Antibody substitutions against the lymphocyte antigen 75 lectin domain

The target is a C-type lectin domain of human lymphocyte antigen 75: YLNNLYKIIPKTLTWHSAKRECLKSNMQLVSITDPYQQAFLSVQALLHNSSLWIGLFSQDDELNFGWSDGKRLHFSRWAETNGQLEDCVVLDTDGFWKTVDCNDNQPGAICYY

The starting binder is an antibody Fv, made of heavy-chain and light-chain variable domains: VH: EVQLVESGGGLVQPGGSLKLSCAASGFTSSRSDVNWVRQAPGKGLEWVARIRRKAQNYDTYYADSVKDRFTISRDDSKNTAYLQMNNLKTEDTAVYYCARRGSGNSPPFEYWGQGTLVTVSS VL: QTVVTQEPSLTVSPGGTVTLTCGSSTGAIEELDGANWVQQKPGQAPRGLIGSYDYKYSGTPARFSGSLLGGKAALTLSGVQPEDEAEYYCLLRDGNLFVFGGGTKLTVL

A model of the two together, with the target as the first chain:
Amino acid sequence: YLNNLYKIIPKTLTWHSAKRECLKSNMQLVSITDPYQQAFLSVQALLHNSSLWIGLFSQDDELNFGWSDGKRLHFSRWAETNGQLEDCVVLDTDGFWKTVDCNDNQPGAICYY
Amino acid sequence: EVQLVESGGGLVQPGGSLKLSCAASGFTSSRSDVNWVRQAPGKGLEWVARIRRKAQNYDTYYADSVKDRFTISRDDSKNTAYLQMNNLKTEDTAVYYCARRGSGNSPPFEYWGQGTLVTVSS
Amino acid sequence: QTVVTQEPSLTVSPGGTVTLTCGSSTGAIEELDGANWVQQKPGQAPRGLIGSYDYKYSGTPARFSGSLLGGKAALTLSGVQPEDEAEYYCLLRDGNLFVFGGGTKLTVL
Repeated sequence: YLNNLYKIIPKTLTWHSAKRECLKSNMQLVSITDPYQQAFLSVQALLHNSSLWIGLFSQDDELNFGWSDGKRLHFSRWAETNGQLEDCVVLDTDGFWKTVDCNDNQPGAICYY
Repeated sequence: EVQLVESGGGLVQPGGSLKLSCAASGFTSSRSDVNWVRQAPGKGLEWVARIRRKAQNYDTYYADSVKDRFTISRDDSKNTAYLQMNNLKTEDTAVYYCARRGSGNSPPFEYWGQGTLVTVSS
Repeated sequence: QTVVTQEPSLTVSPGGTVTLTCGSSTGAIEELDGANWVQQKPGQAPRGLIGSYDYKYSGTPARFSGSLLGGKAALTLSGVQPEDEAEYYCLLRDGNLFVFGGGTKLTVL
């Protein structure tokens, strides 16, 4: 985490608005690509006590998830009970990734450099 | 490649009923909400009804002007949404459009059908 | 009941710049209101231009941009073309419902 700067936007946002808020700060919605990064961010989501938008989204109606900054999806932390499949993704307070409607509100977002 | 086609419009007397269809092609429709929007002759657009997708329990919402008279439904196996219109009034005369999002991450109202005309006249 | 207000008409010269606005009776428009912009040319079905106040749909020409400006949603056309002559509707989310504005007729002269 010392090699990356992270910012939590504590503002109720849709996924598209969250992406813009990150870009206003010259940052991007976070891509979570390794287990150490995941562990650090899971603690931040728990301390913030809310679900947070991350940069993972479905690129089409076929549930082809990818990171909004173009990084490859190879590490994952999906919730086991992800039975309602939506197209955008939050890091929840339990540390798991859960799909959520891209146009619904979430209480915050995670940006990184 | 995404296409929406409305059908079922026509001429009907006041108090009558019609059922409109909105057939989608070019992607899996179960993952999108469907909205009905109407436009009376020479007037602007009016949102009429919304049906949520399976992940949102198919919840339905209506404009006050049509509440209790119109029923929106969908059959995902046919990629088709429906608008059952009962107790029609002359003010329901309009072109009826269906609209939906494009990709899984896009906002609503990207794609529209060509519309179907409903005329309610004595 | 939420009322969505738009300019009834605007005129712009070809190549010019125009900004259409969209206001809400309930107060300043925020990012959560999810403003959408829809274009309708005479005799044609509507088409979506912009969602979530500034998300350009795939068929939207580069000269269109959306923003939040002074408590209103704004649609800016830079380098207006004659084919942009149309009616433009703003659409706001109101909880689980949607509300259209009255539309702005854009004339290109």

The site on the target includes a helix carrying W15, H16, S17 and R20, with T12 and T14 just ahead of it, and the strand residues F57, S58 and C88. Most of the rest lies in three loop segments rich in acidic side chains: D60 to L63, Q84 to D87 and D101 to N105. Numbering runs sequentially along each chain and follows no antibody convention. Every structure and binding effect described here is computed, and none has been measured.

The first candidate carries heavy-chain S106→E, in CDR-H3, and is expected to be a weaker binder than the starting design. The substitution replaces a small hydroxyl side chain with a longer, negatively charged one. Neither version has a reliable modelled position on the target, so contacts cannot explain the difference.

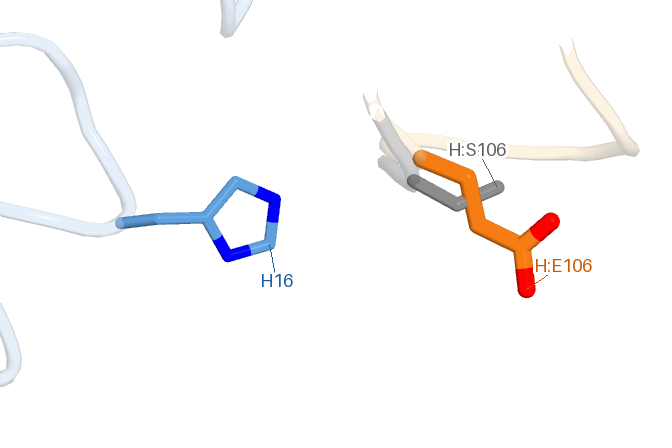
Heavy-chain S106→E near target H16, with the old side chain in gray, the new one in orange and the target in blue. The close-ups each come from a single predicted structure, whose polar contacts are dashed; some don't hold up in repeat predictions, and the text doesn't count them.

Heavy-chain R52→H, in CDR-H2, gives a predicted loss against the starting design. Histidine is shorter than arginine and mostly uncharged at neutral pH. Giving up a positive charge may be costly near such an acidic site, but the placement of both antibodies is too uncertain to tie this to a contact.

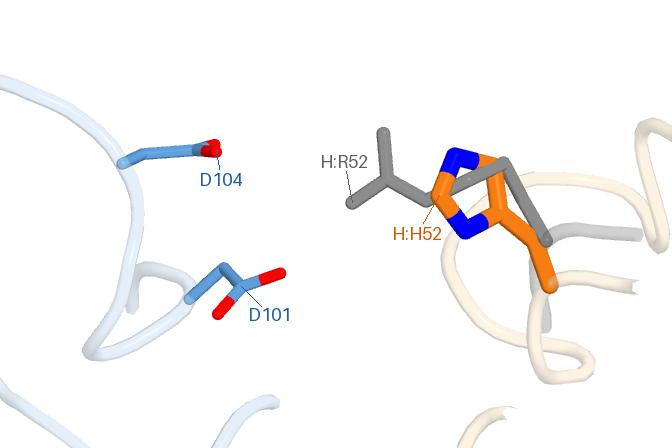
Heavy-chain R52→H, shown with target D101 and D104.

The next candidate combines heavy-chain S103→P / light-chain E31→D and is expected to be a stronger binder than the start. The antibody now takes up a well-defined position. Heavy-chain P103, in CDR-H3, only brushes target Q59, D60 and D61, while light-chain D31, in CDR-L1, makes no consistent contact. Proline restricts the backbone and may help shape its loop, but these sparse contacts do not explain the result, and neither substitution can take the credit alone. Both carry forward in the best design so far.

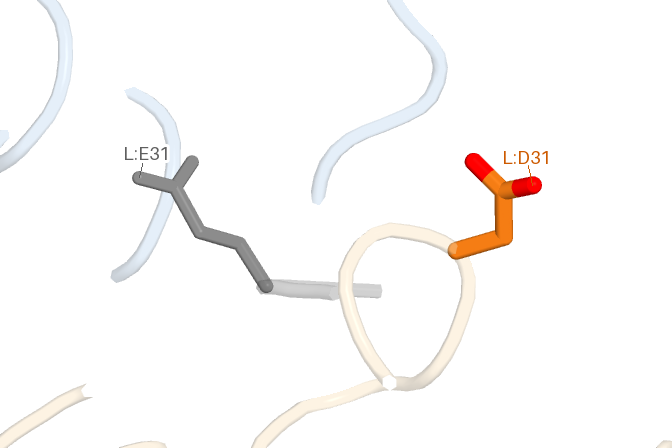
Light-chain E31→D, with the old binder laid onto the new pose and no target residue near enough to draw.

Heavy-chain N105→D, in CDR-H3, brings a large predicted gain. The asparagine lies against target H16, F57 and C102, and its backbone hydrogen-bonds to H16 and S58. Aspartate gives up the S58 bond but keeps the rest, adding contact with target W15 and a side-chain hydrogen bond to H16, a natural partner for a carboxylate. Elsewhere, light-chain D31 gains a salt bridge to target R20, while some heavy-chain contacts with the acidic loops disappear. The benefit may therefore reflect a wider shift in fit. This substitution is kept.

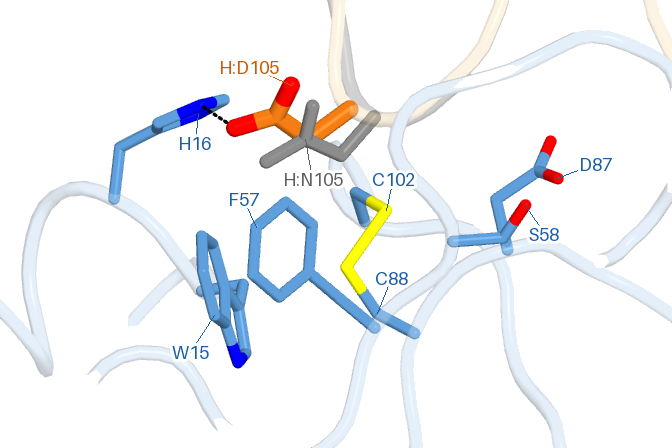
Heavy-chain N105→D among target W15, H16, F57, S58 and C102.

With light-chain L32→S, in CDR-L1, predicted binding is about the same as for the best design so far. Leucine rests against target T12 and L13, whereas the smaller serine only skims that stretch. Heavy-chain P108 picks up contact with target N103. Either the leucine's packing matters little or other adjustments offset its removal. The substitution is not kept.

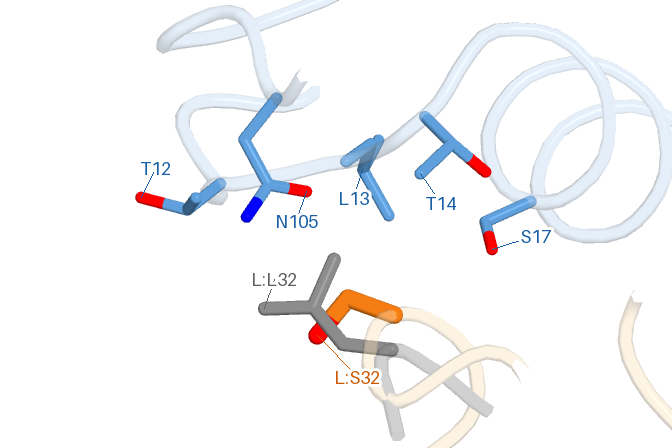
Light-chain L32→S beside target T12, L13, T14, S17 and N105.

The candidate with heavy-chain R53→T, in CDR-H2, is expected to be a much stronger binder. Arginine forms salt bridges with target E86 and D101, while threonine hardly reaches E86, and heavy-chain Q56 gains a hydrogen bond to that residue. This trade does not readily explain so large an effect. One possibility is that a compact, neutral side chain relieves crowding or repulsion between heavy-chain R52 and K54, its positive neighbours. This becomes the best design so far.

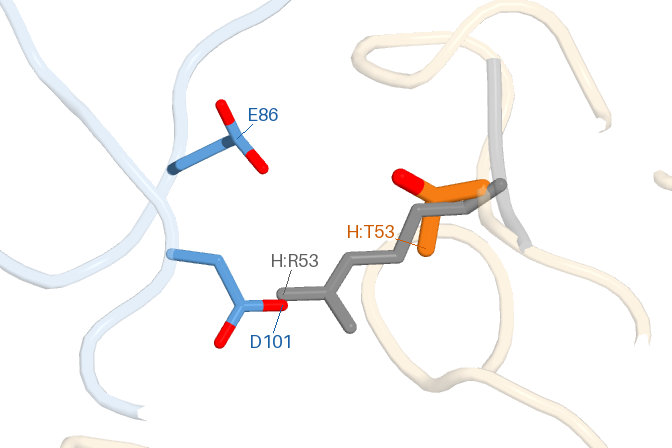
Heavy-chain R53→T, shown with target E86 and D101.

Heavy-chain R31→N / Q56→S produces a large predicted loss. In CDR-H1, arginine forms salt bridges with target D61 and D87, bonds to the D61 backbone and leans on L63. Asparagine instead makes hydrogen bonds to target E86, D87 and the L85 backbone. In CDR-H2, the short serine loses glutamine's hydrogen bond to target E86, although heavy-chain T53 gains one. Lost charge and lost reach could both matter, and this candidate cannot separate them.

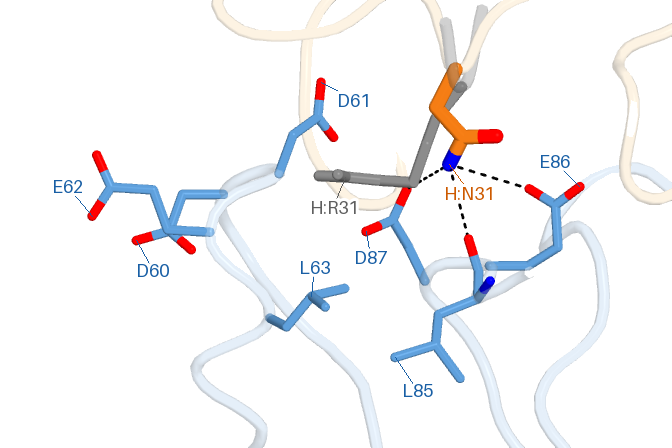
Heavy-chain R31→N with target D60 to L63 and L85 to D87.

Heavy-chain G104→S, in CDR-H3, is expected to make a weaker binder. Glycine has only glancing contact here, and serine adds a hydrogen bond to the target S58 backbone and packing against Q59. However, heavy-chain T28 loses a hydrogen bond to target D61, and heavy-chain R31 loses its salt bridge there. Even a small side chain seems to disturb the surrounding fit, so glycine stays.

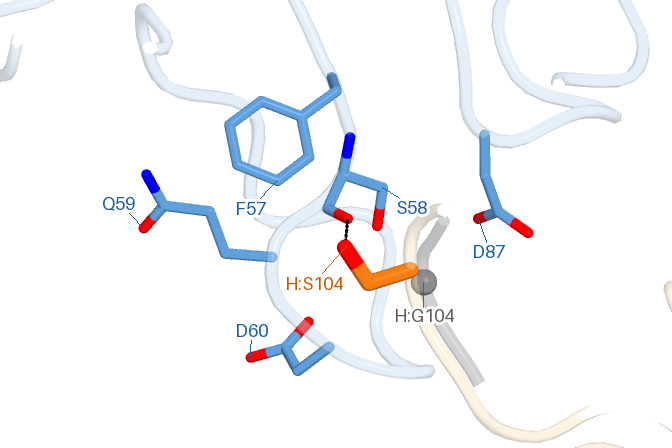
Heavy-chain G104→S near target F57, S58, Q59, D60 and D87.

Light-chain S52→D, in CDR-L2, leaves predicted binding essentially unchanged. Serine hydrogen-bonds to target R20 through both backbone and side chain. Aspartate keeps the backbone bond, forms a salt bridge with R20 and bonds to target T14. Meanwhile, light-chain D31 switches its own salt bridge from target R20 to K11 and comes close to the like-charged E21. These changes may simply cancel, and serine is retained.

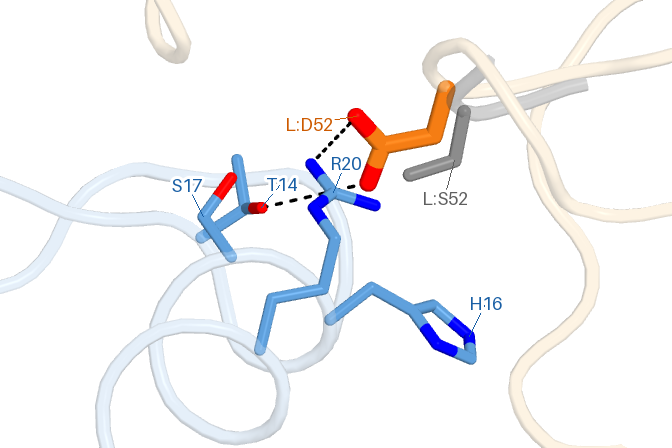
Light-chain S52→D beside target T14, H16, S17 and R20.

For heavy-chain R31→K, the result is a large predicted loss. Arginine links target D61 and D87, but with lysine the antibody can no longer be placed reliably. Both residues are positive, which suggests that charge alone is not enough. Arginine's broad guanidinium group can donate hydrogen bonds across a wider span than lysine's single amine.

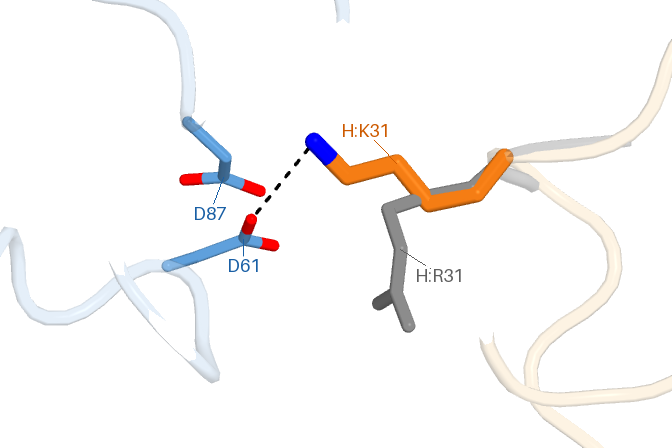
Heavy-chain R31→K with target D61 and D87, the old binder laid onto the new pose.

The candidate carrying heavy-chain A55→R, in CDR-H2, is expected to be a much weaker binder. Alanine sits against target Q84 and E86, while the arginine version has no dependable binding position. An acidic neighbour might seem to invite a positive charge, but there may be too little room, or too much positive charge in this antibody loop already.

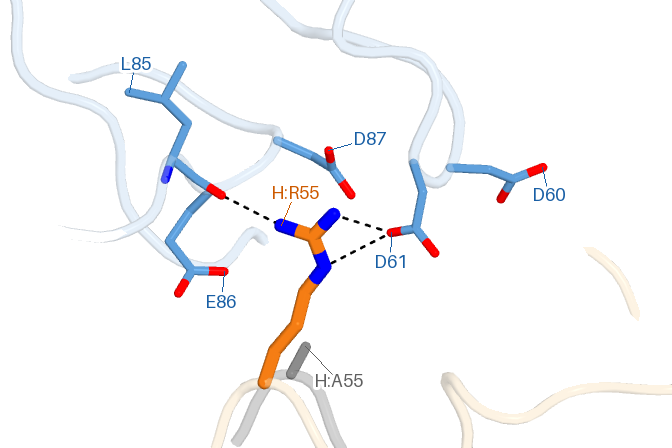
Heavy-chain A55→R with target D60, D61 and L85 to D87, the old binder laid onto the new pose.

Heavy-chain D105→L gives a predicted loss. Leucine preserves the packing against target W15, F57 and C102 and the backbone bond to H16, but it neither lies against H16 nor offers it a side-chain hydrogen bond. Despite the aromatic surroundings, this spot appears to suit a small polar residue better than a hydrophobic one.

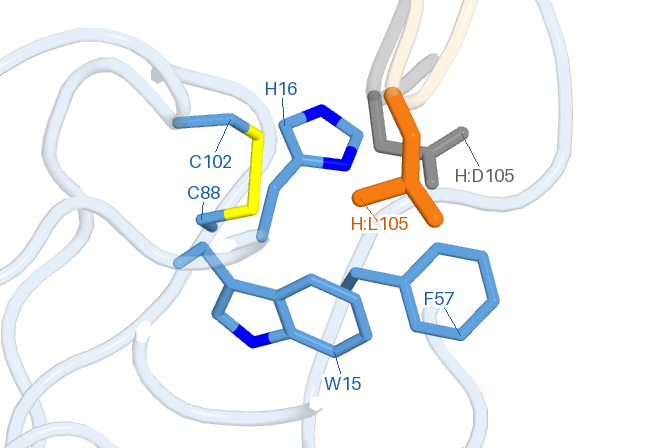
Heavy-chain D105→L among target W15, H16, F57, C88 and C102.

With heavy-chain R101→H, in CDR-H3, the antibody is expected to be a much weaker binder. Arginine's salt bridge to target D87 disappears, and histidine only grazes target N103. Heavy-chain R31 also loses its salt bridge to target D61. The long, charged side chain probably anchors this part of the interface and helps hold other contacts in register.

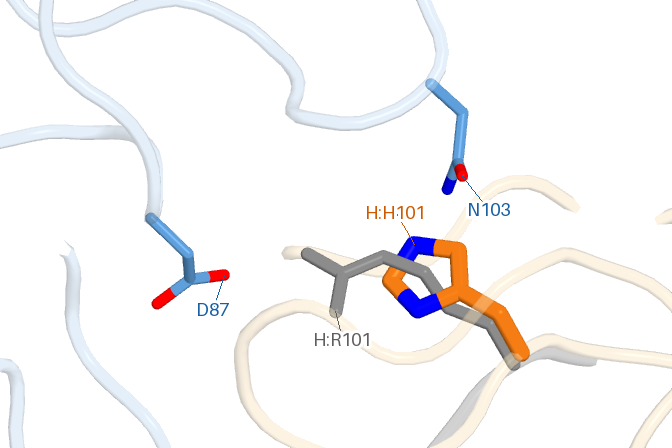
Heavy-chain R101→H, shown with target D87 and N103.

Heavy-chain R31→N on its own brings a slight predicted loss. The salt bridges to target D61 and D87 give way to hydrogen bonds with D87 and the L85 backbone, which may partly compensate. Neutral asparagine thus fares better here than lysine. The result also suggests that the large predicted loss from heavy-chain R31→N / Q56→S owes much to the serine, whether by itself or in combination.

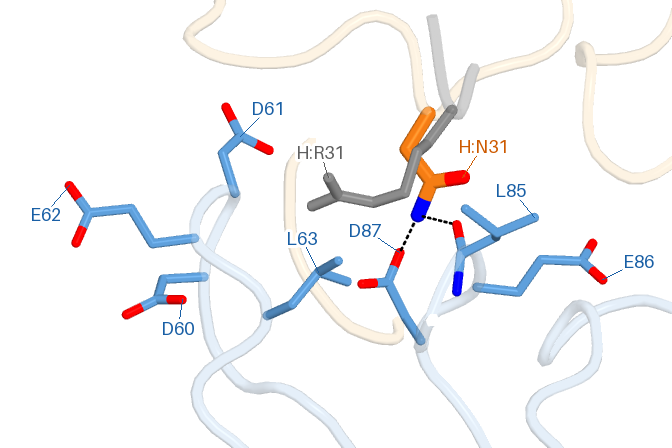
Heavy-chain R31→N near target D61, L63, L85, E86 and D87.

The pair heavy-chain Q56→I / D105→Q is expected to make a much weaker binder. Isoleucine has no polar group to maintain the hydrogen bond to target E86. Glutamine at heavy-chain position 105 keeps aspartate's packing partners and backbone bond, but loses the side-chain bond to target H16. The salt bridge between light-chain D31 and target R20 also goes. Neither substitution is tested alone, so their shares of the effect are unknown.

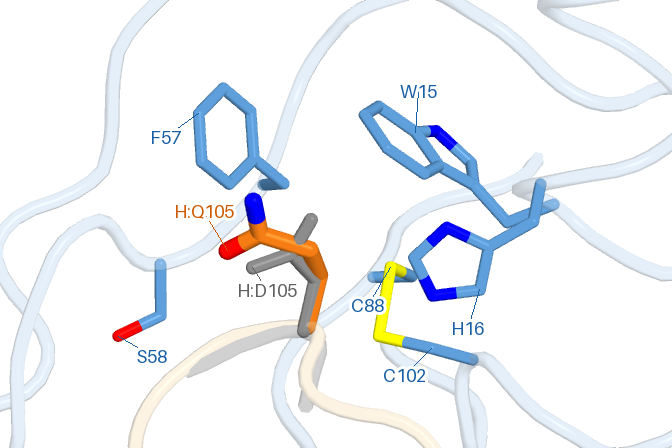
Heavy-chain D105→Q among target W15, H16, F57, S58, C88 and C102.

Heavy-chain D105→N restores the starting residue, and predicted binding stays about level with the best design so far. Asparagine retains packing against target H16, F57 and C102 and the backbone bond to H16, without the W15 contact or the side-chain bond. The contacts do not explain why the opposite substitution gives a large predicted gain earlier. Heavy-chain R53→T has been added since, so aspartate's value may depend on the rest of the design. Aspartate stays.

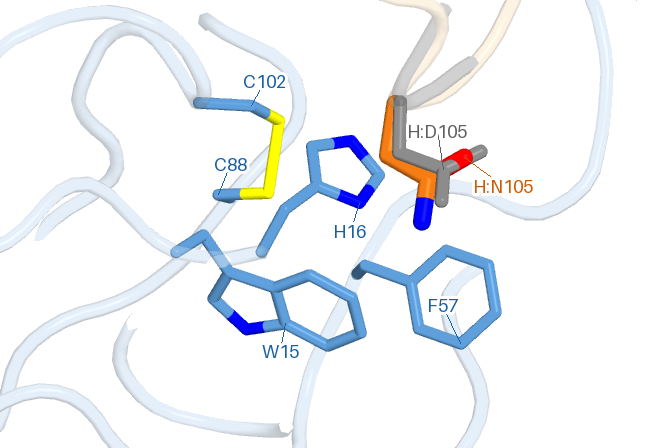
Heavy-chain D105→N among target W15, H16, F57, C88 and C102.

The best design overall carries heavy-chain R53→T / S103→P / N105→D and light-chain E31→D. It has a confidently modelled interface and is expected to be a much stronger binder than the start.

Its sequence is: VH: EVQLVESGGGLVQPGGSLKLSCAASGFTSSRSDVNWVRQAPGKGLEWVARIRTKAQNYDTYYADSVKDRFTISRDDSKNTAYLQMNNLKTEDTAVYYCARRGPGDSPPFEYWGQGTLVTVSS VL: QTVVTQEPSLTVSPGGTVTLTCGSSTGAIEDLDGANWVQQKPGQAPRGLIGSYDYKYSGTPARFSGSLLGGKAALTLSGVQPEDEAEYYCLLRDGNLFVFGGGTKLTVL

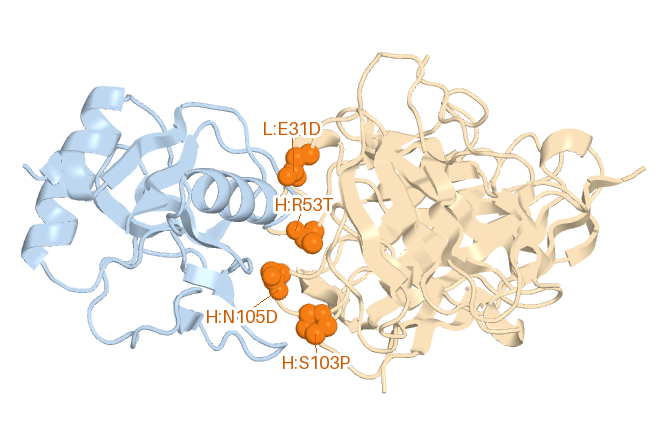
The whole final complex, with the target in pale blue, the binder in pale orange and the side chains that differ from the start as orange spheres.

Against this target, the predictions favor arginines at particular places facing the acidic loops. Heavy-chain R31 pairs with target D61 and D87, heavy-chain R101 with target D87, and heavy-chain R52 with target D101 and D104. Near target E86, they favor compact, neutral residues at heavy-chain T53 and A55, and probably a polar side chain with the reach of heavy-chain Q56.

In CDR-H3, the preferred pattern is glycine at position 104, then aspartate or, alongside heavy-chain T53, asparagine at 105, lying against target H16, F57 and C102. Heavy-chain S106 follows, with its backbone bonded to target N103. Heavy-chain P103 and light-chain D31 are supported only as a pair. Light-chain D31, S52 and D54 meet target R20 with acidic and hydroxyl groups, and light-chain positions 32 and 52 each tolerate the one alternative tried.

The predictions argue against shortening the three heavy-chain arginines, even to lysine at position 31, and against placing arginine at heavy-chain 53 or 55. In the same chain, they disfavor serine at 104, leucine at 105 and glutamate at 106. A new hydrogen bond or salt bridge is best judged together with the contacts it displaces.